# Reshaping a minibinder against a HipA-domain protein

The target is a protein from Gammaproteobacteria containing HipA N-terminal subdomain 1. The sequence used here may be just one domain of it.

Target sequence: MKGKYTKIIYEFCQKEGIDIPIGFGRNSASHLVVIRYDLERPKLIAKTFFKKEDLHYYISTYLMDLPRNGDGLIPAKVVDFKENLSYQVLESGALVLL

Starting binder, 81 residues: GTINFTENASDQELQRMVLLVLSGNATDEEMDQALELMKSPAFREKVERAVLSSAKTNPNAPRELSIFMRMVDFIIEKERQ

Co-folded model of the target and the binder:
């Protein structure tokens, strides 16, 4: 669904070099969102999942390849907007409540 | 469902607001509410404190705050044209 703010936010993202997905069109209250960061640029990438199985697949196949930050952590977190909970992704791929 | 933001939002509700906006998951109604509230300097300070209060467990909190504030400023300025 395209929203009232889609064009403006897209323009902001292009200006800032940020890859924020715009206009997913679904209420996030029932979805799991991976938010990850590029440590070399001010870049933020968000990806929404509807099923835990798809989230775990994404963790195991894509997040595990990300460069680690200074603490050895994957520069990503998982947000459960329905439960208002956030998780750090560990090196193992396991989720720890923040 | 549309999340309802107010001036009296808790730290957790403000953190959620920021992440909804940054992830592209905020509805038009949620964006309208957030943008209107963010015109208040007092509310902006509450958001800053709420987001940074998570910094011990979220090392990306300053980056999230920075991007969020710049996005909000950009949108507000564009709407003033």
């Amino acid at each position: 669904m395209k929203g009232k703010y889609t064009k403006i936010i897209y323009e902001f993202c292009q200006k800032e070099g940020i890859d924020i997905p715009i206009g997913f069109g679904r209420n996030s209250a029932s979805h799991l969102v991976v938010i990850r960061y590029d440590l070399e640029r001010p870049k933020l990438i968000a990806k929404t999942f509807f099923k835990k199985e798809d989230l775990h697949y994404y963790i195991s196949t894509y997040l595990m390849d990300l460069p680690r930050n200074g603490d050895g952590l994957i520069p990503a977190k998982v947000v459960d907007f329905k439960e208002n909970l956030s998780y750090q992704v560990l090196e193992s791929g396991a989720l720890v409540l923040l | 469902g549309t999340i309802n933001f107010t001036e009296n939002a808790s730290d957790q509700e403000l953190q959620r607001m920021v992440l909804l906006v940054l992830s592209g998951n905020a509805t038009d109604e949620e964006m309208d509410q957030a943008l209107e509230l963010m015109k208040s300097p007092a509310f902006r300070e509450k958001v800053e404190r709420a987001v940074l209060s998570s910094a011990k467990t979220n090392p990306n909190a300053p980056r999230e705050l920075s991007i969020f504030m710049r996005m909000v400023d950009f949108i507000i300025e564009k709407e003033r044209q």

The site spans a target helix bearing Tyr5, Ile8, Phe12 and several charged residues, strands carrying Val34, Lys77 and Val79, and nearby loops. All structures and binding effects here are computed, not measured. Each step modifies the best design so far, called the template, and is compared with it. Replacements always refer to the binder.

## Step 1: Met71→Asn

Met71→Asn is expected to lower affinity sharply. In the binder's fourth helix, Met71 rests against the target's Ile9 and Phe12. With asparagine, no reliable bound arrangement emerges, plausibly because a short polar amide suits this greasy patch poorly. Methionine stays.

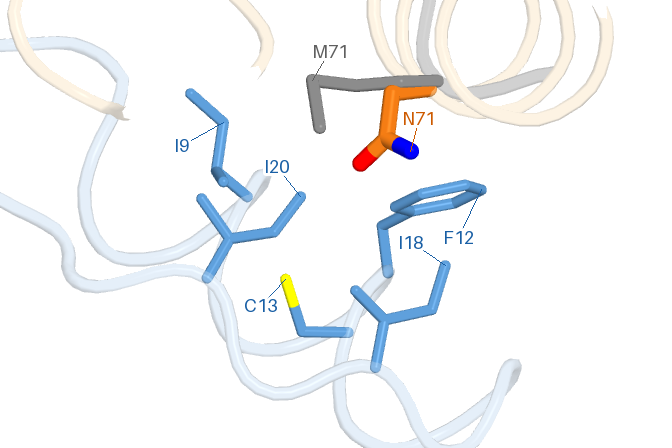
Met71→Asn overlaid on the earlier pose near the target's Ile9 and Phe12, with the old side chain gray, the new one orange and target residues blue. Here and below, any dashes link polar atoms that lie close in one sampled model; a bond that most other predictions lack is treated as absent in the text.

## Step 2: Lys78→Glu

All told, the Lys78→Glu variant is predicted to bind about as well as the template. Further along the same helix, glutamate keeps lysine's contact with the target's Ile8 but loses its salt bridge to Glu11. That ion pair seems dispensable. The template is unchanged.

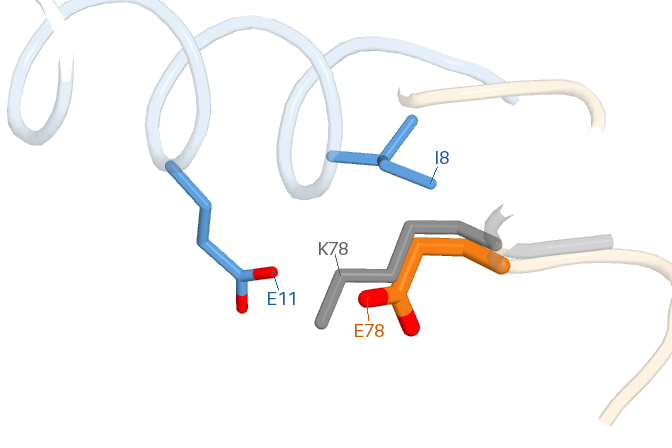
Lys78→Glu beside the target's Ile8 and Glu11.

## Step 3: Leu35→Asn

The Leu35→Asn change is modelled as neutral for binding. Leucine, in the second helix, leans on the target's Tyr5, which asparagine only grazes. This nonpolar contact apparently contributes little, and the replacement is not kept.

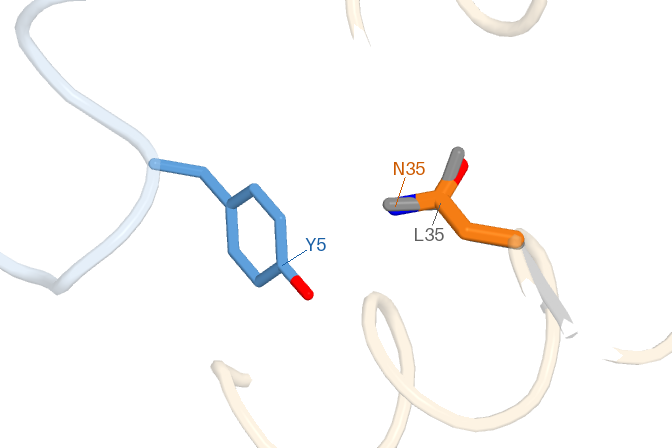
Leu35→Asn next to the target's Tyr5.

## Step 4: Met71→Leu

Met71→Leu is probably indistinguishable from the template in predicted affinity. Leucine meets the target's Ile9 and Phe12 just as methionine does. Together with step 1, this suggests that hydrophobic character matters here more than exact shape. Methionine remains.

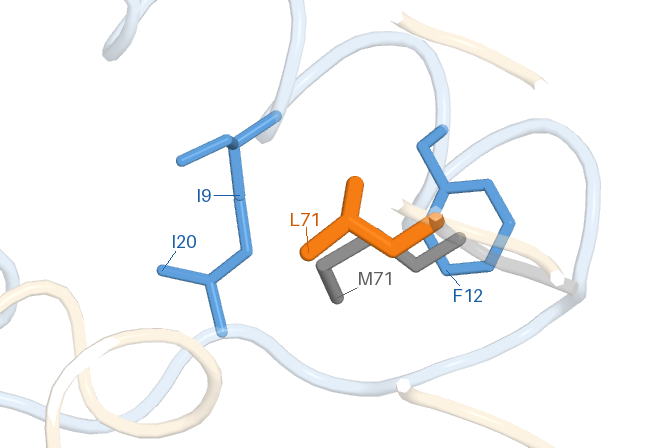
Met71→Leu with the target's Ile9, Phe12 and Ile20.

## Step 5: Met31→Val and Asp32→Phe

With Met31→Val and Asp32→Phe, the variant is predicted to be as good a binder as the template. Both second-helix positions still touch the target's Tyr5, but phenylalanine lacks aspartate's hydrogen bond to that tyrosine and its salt bridge to Lys4. Contacts also shift elsewhere, so compensation is possible. Neither replacement is kept.

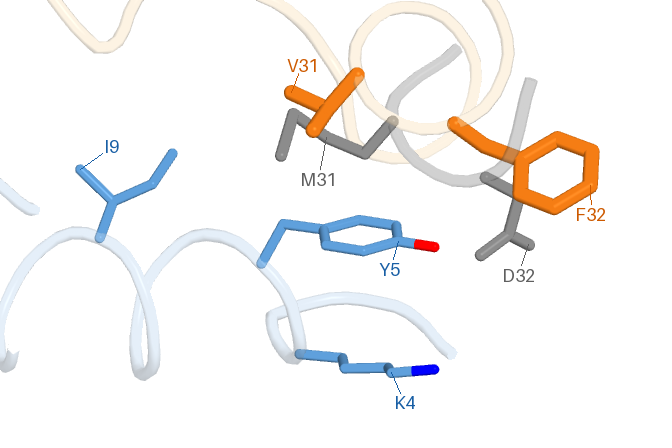
Met31→Val and Asp32→Phe near the target's Lys4, Tyr5 and Ile9.

## Step 6: Arg16→Met and Asn25→Asp

Arg16→Met with Asn25→Asp is expected to leave affinity intact. The binder shifts on the target. Position 16, in the first helix, trades the target's Phe81 and Asn84 for Leu44 and Ile45. Loop position 25, previously making only glancing contacts, forms salt bridges with the target's Arg36 and Lys77. These bring no net advantage in the altered pose, and the template stands.

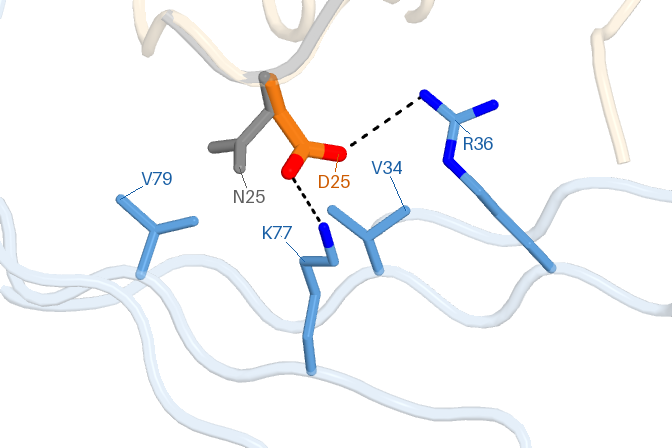
Asn25→Asp near the target's Val34, Arg36 and Lys77, with the old binder overlaid on the new pose.

## Step 7: Gly24→Asn and Phe74→Asn

The Gly24→Asn, Phe74→Asn variant binds no differently in the prediction. Loop position 24 only brushes the target, before and after. In the fourth helix, Phe74 lies across the target's Ile8, Glu11, Phe12 and Lys15, whereas asparagine retains only Phe12. The contacts do not explain why this loss is tolerated. Neither replacement goes forward.

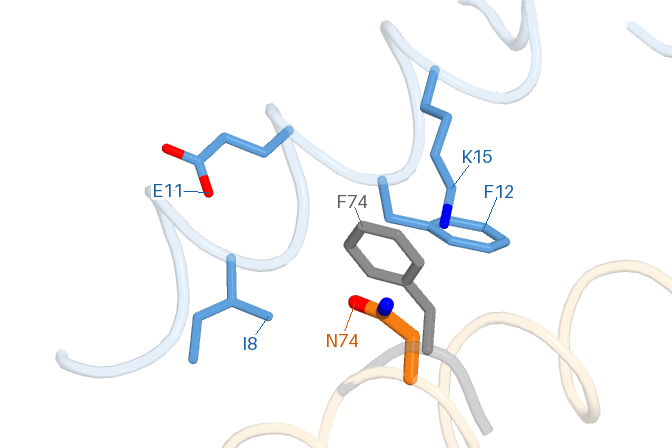
Phe74→Asn facing the target's Ile8, Glu11, Phe12 and Lys15.

## Step 8: Leu22→Lys and Phe74→Glu

Combining Leu22→Lys with Phe74→Glu is predicted to hurt binding severely. No dependable complex is modelled. Lysine puts a charge where the first helix met the target's Leu44, and glutamate puts one near Ile8, Phe12 and the like-charged Glu11. Either could be responsible, and both are discarded.

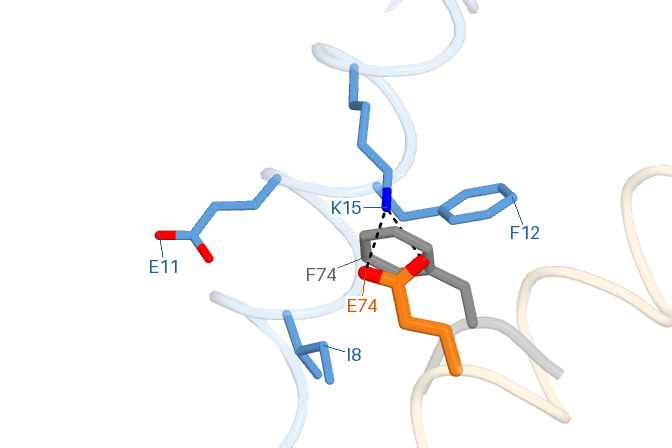
Phe74→Glu alongside the target's Ile8, Glu11, Phe12 and Lys15.

## Step 9: Arg70→Met

Arg70→Met looks level with the template in computed affinity. Methionine preserves this fourth-helix position's contact with the target's Phe12 but gives up the salt bridge to Glu16. Arginine's charge thus seems optional, although new contacts with the target's Arg26 elsewhere could mask a cost. Arginine stays.

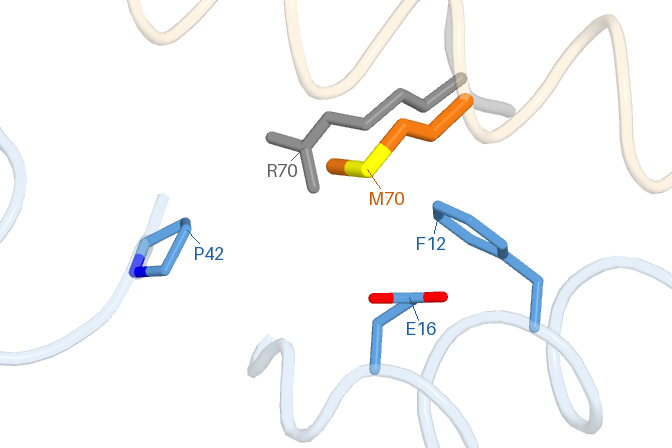
Arg70→Met by the target's Phe12 and Glu16.

## Step 10: Thr2→Glu

The Thr2→Glu variant is expected to bind as well as the template. Neither side chain at this N-terminal loop position makes lasting contact with the target, so the added charge has no evident partner. It is not adopted.

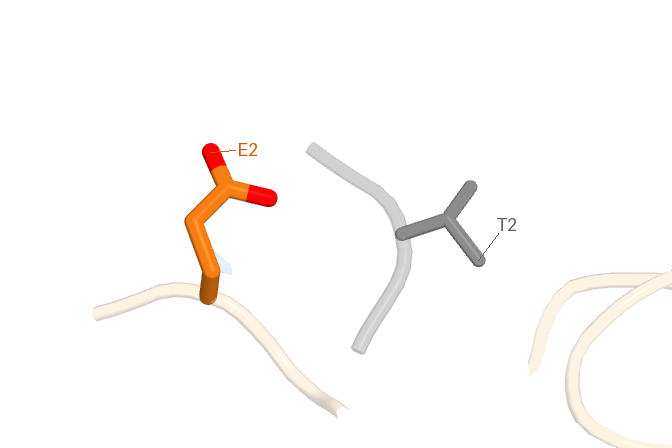
Thr2→Glu with the old binder overlaid on the new pose and no target residue close enough to draw.

## Step 11: Phe74→Trp

Phe74→Trp is expected to leave affinity essentially unchanged. The larger ring covers the same target residues and adds a hydrogen bond to the backbone of Ile8, while the binder's Lys78 loses its salt bridge. There appears to be room for extra bulk but no reward for it, so phenylalanine remains.

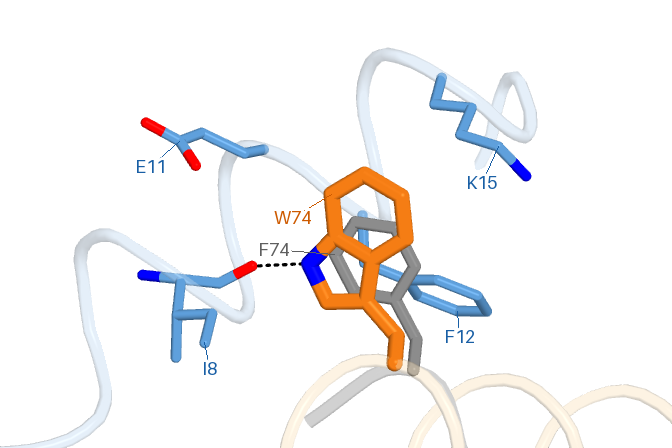
Phe74→Trp against the target's Ile8, Glu11, Phe12 and Lys15.

## Step 12: Asn25→Gln and Ile76→Met

All told, the Asn25→Gln, Ile76→Met variant is predicted to bind more strongly. Where asparagine skimmed the surface, the longer glutamine reaches the target's Leu32, and its backbone hydrogen-bonds to Arg26. The binder's Glu30 also gains a salt bridge to that arginine. Position 76, in the fourth helix, has no steady target contact either way. Better seating of the loop is a plausible cause, but neither replacement is tested alone. Both enter the template.

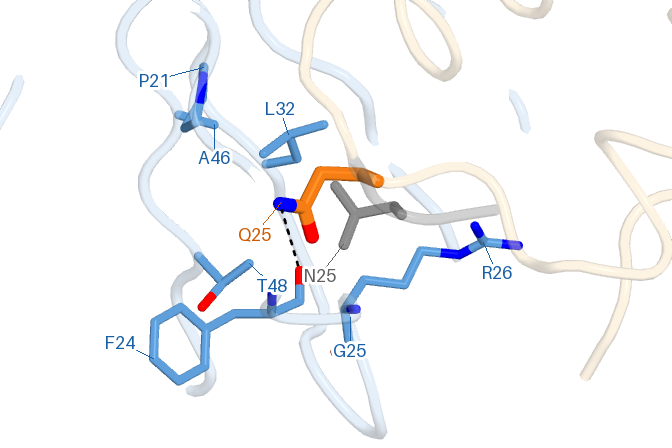
Asn25→Gln amid the target's Phe24, Arg26, Leu32 and Ala46.

## Step 13: Asp32→Gly

The Asp32→Gly change is computed to be neutral for binding. Glycine loses the salt bridge to the target's Lys4 and the hydrogen bond to Tyr5, hardly reaching that ring at all. As step 5 suggested, these polar links seem expendable. The template keeps aspartate.

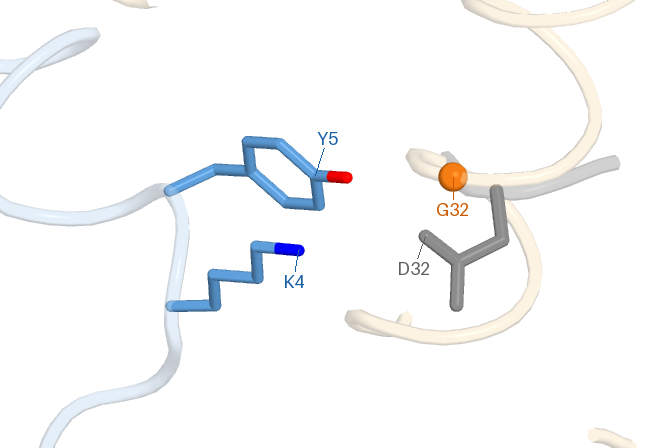
Asp32→Gly beside the target's Lys4 and Tyr5.

## Step 14: Arg16→Leu

Arg16→Leu is modelled as probably tighter than the template. Arginine now lies against the target's Val79 and Asn84, hydrogen-bonding to the latter. Leucine touches the same residues without those bonds, and the binder's Ile3, Gln12 and Ser54 gain contacts with the target's Asn84, Leu85 and Leu98, respectively. A compact nonpolar side chain may let the surfaces settle together more closely. Leucine is carried forward.

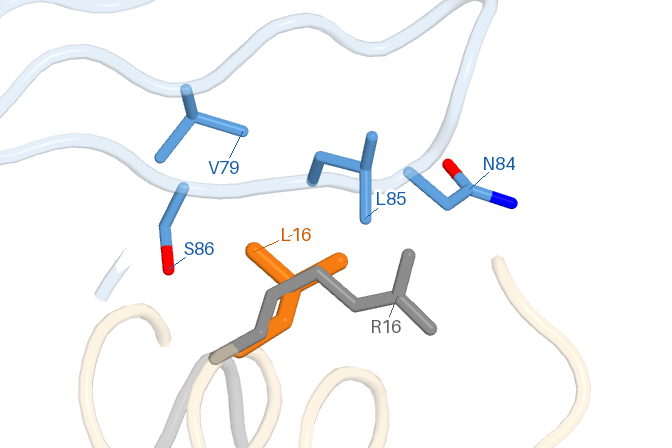
Arg16→Leu near the target's Val79, Asn84 and Leu85.

## Step 15: Gly1→Asp

The Gly1→Asp variant is predicted to match the template as a binder. The first residue hydrogen-bonds to the target's Arg26 through its backbone in both designs, and the new side chain adds no steady contact. Glycine is retained.

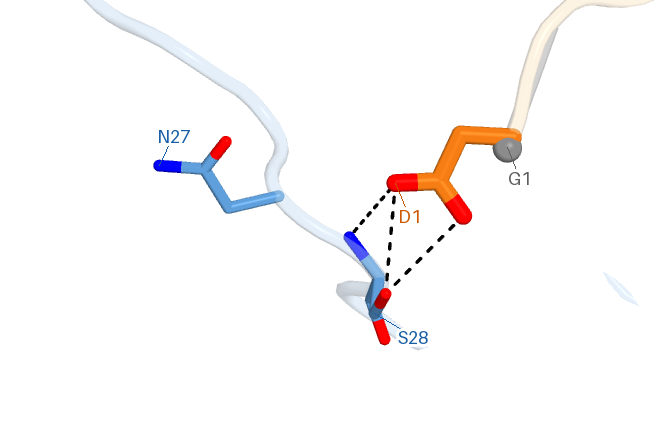
Gly1→Asp near the target's Asn27 and Ser28.

## Step 16: Leu19→Asp

Leu19→Asp is expected to lower affinity. From the first helix, leucine nestles against the target's Val34, Lys77 and Val79. Aspartate gains a salt bridge to Lys77 and a hydrogen bond to Ser86 but loses the valines. The new polar bonds apparently cannot repay the lost hydrophobic contact, so leucine stays.

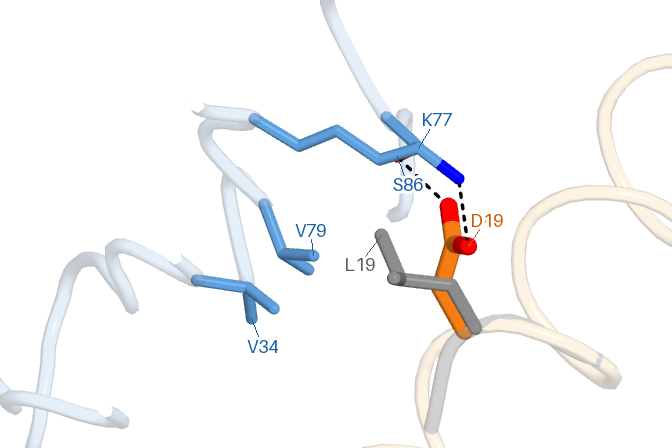
Leu19→Asp among the target's Val34, Lys77, Val79 and Ser86.

## Step 17: Ile67→Thr

All told, the Ile67→Thr variant is predicted to bind more strongly. In the fourth helix, isoleucine touches the target's Phe12 and Ile18, while the smaller, more polar threonine keeps only Phe12. The contacts alone do not account for the improvement. Threonine joins the template.

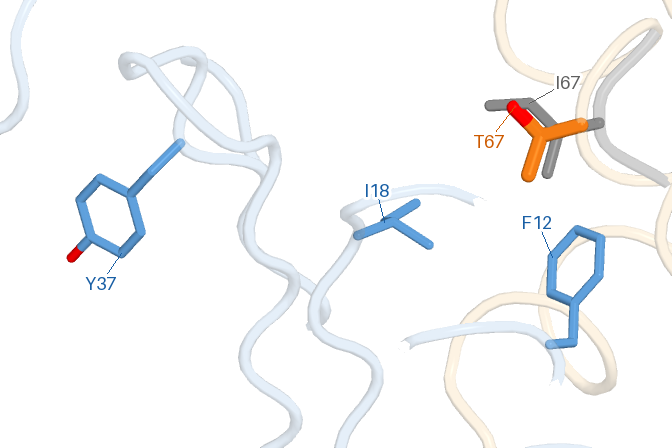
Ile67→Thr with the target's Phe12, Ile18 and Tyr37.

## The resulting design

The best design overall carries Arg16→Leu, Asn25→Gln, Ile67→Thr and Ile76→Met. It is predicted to bind far better than the starting design, with a confidently modelled interface.

Final sequence: GTINFTENASDQELQLMVLLVLSGQATDEEMDQALELMKSPAFREKVERAVLSSAKTNPNAPRELSTFMRMVDFIMEKERQ

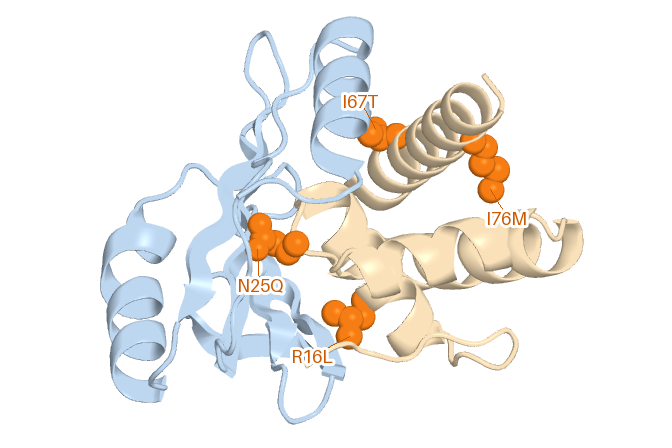
The final complex, with the target pale blue, the binder pale orange and side chains that differ from the start as orange spheres.

## What this target wants

The predictions favor hydrophobic side chains in two regions. Against the target helix around Phe12, binder position 71 suits methionine or leucine and fares badly with asparagine. Nearby, threonine is preferred to isoleucine at 67, and position 74 accepts either aromatic tried, or even asparagine in a paired change. Against the target's Val34 and Val79, the predictions favor leucine at binder positions 19 and 16. Glutamine at 25, reaching the target's Leu32, is favored in combination with methionine at 76.

Salt bridges from binder positions 32, 70 and 78 each appear dispensable, and adding an acid at 1 or 2 brings no predicted gain. The models argue against aspartate at 19, even with a lysine to pair with, and against combining lysine at 22 with glutamate at 74.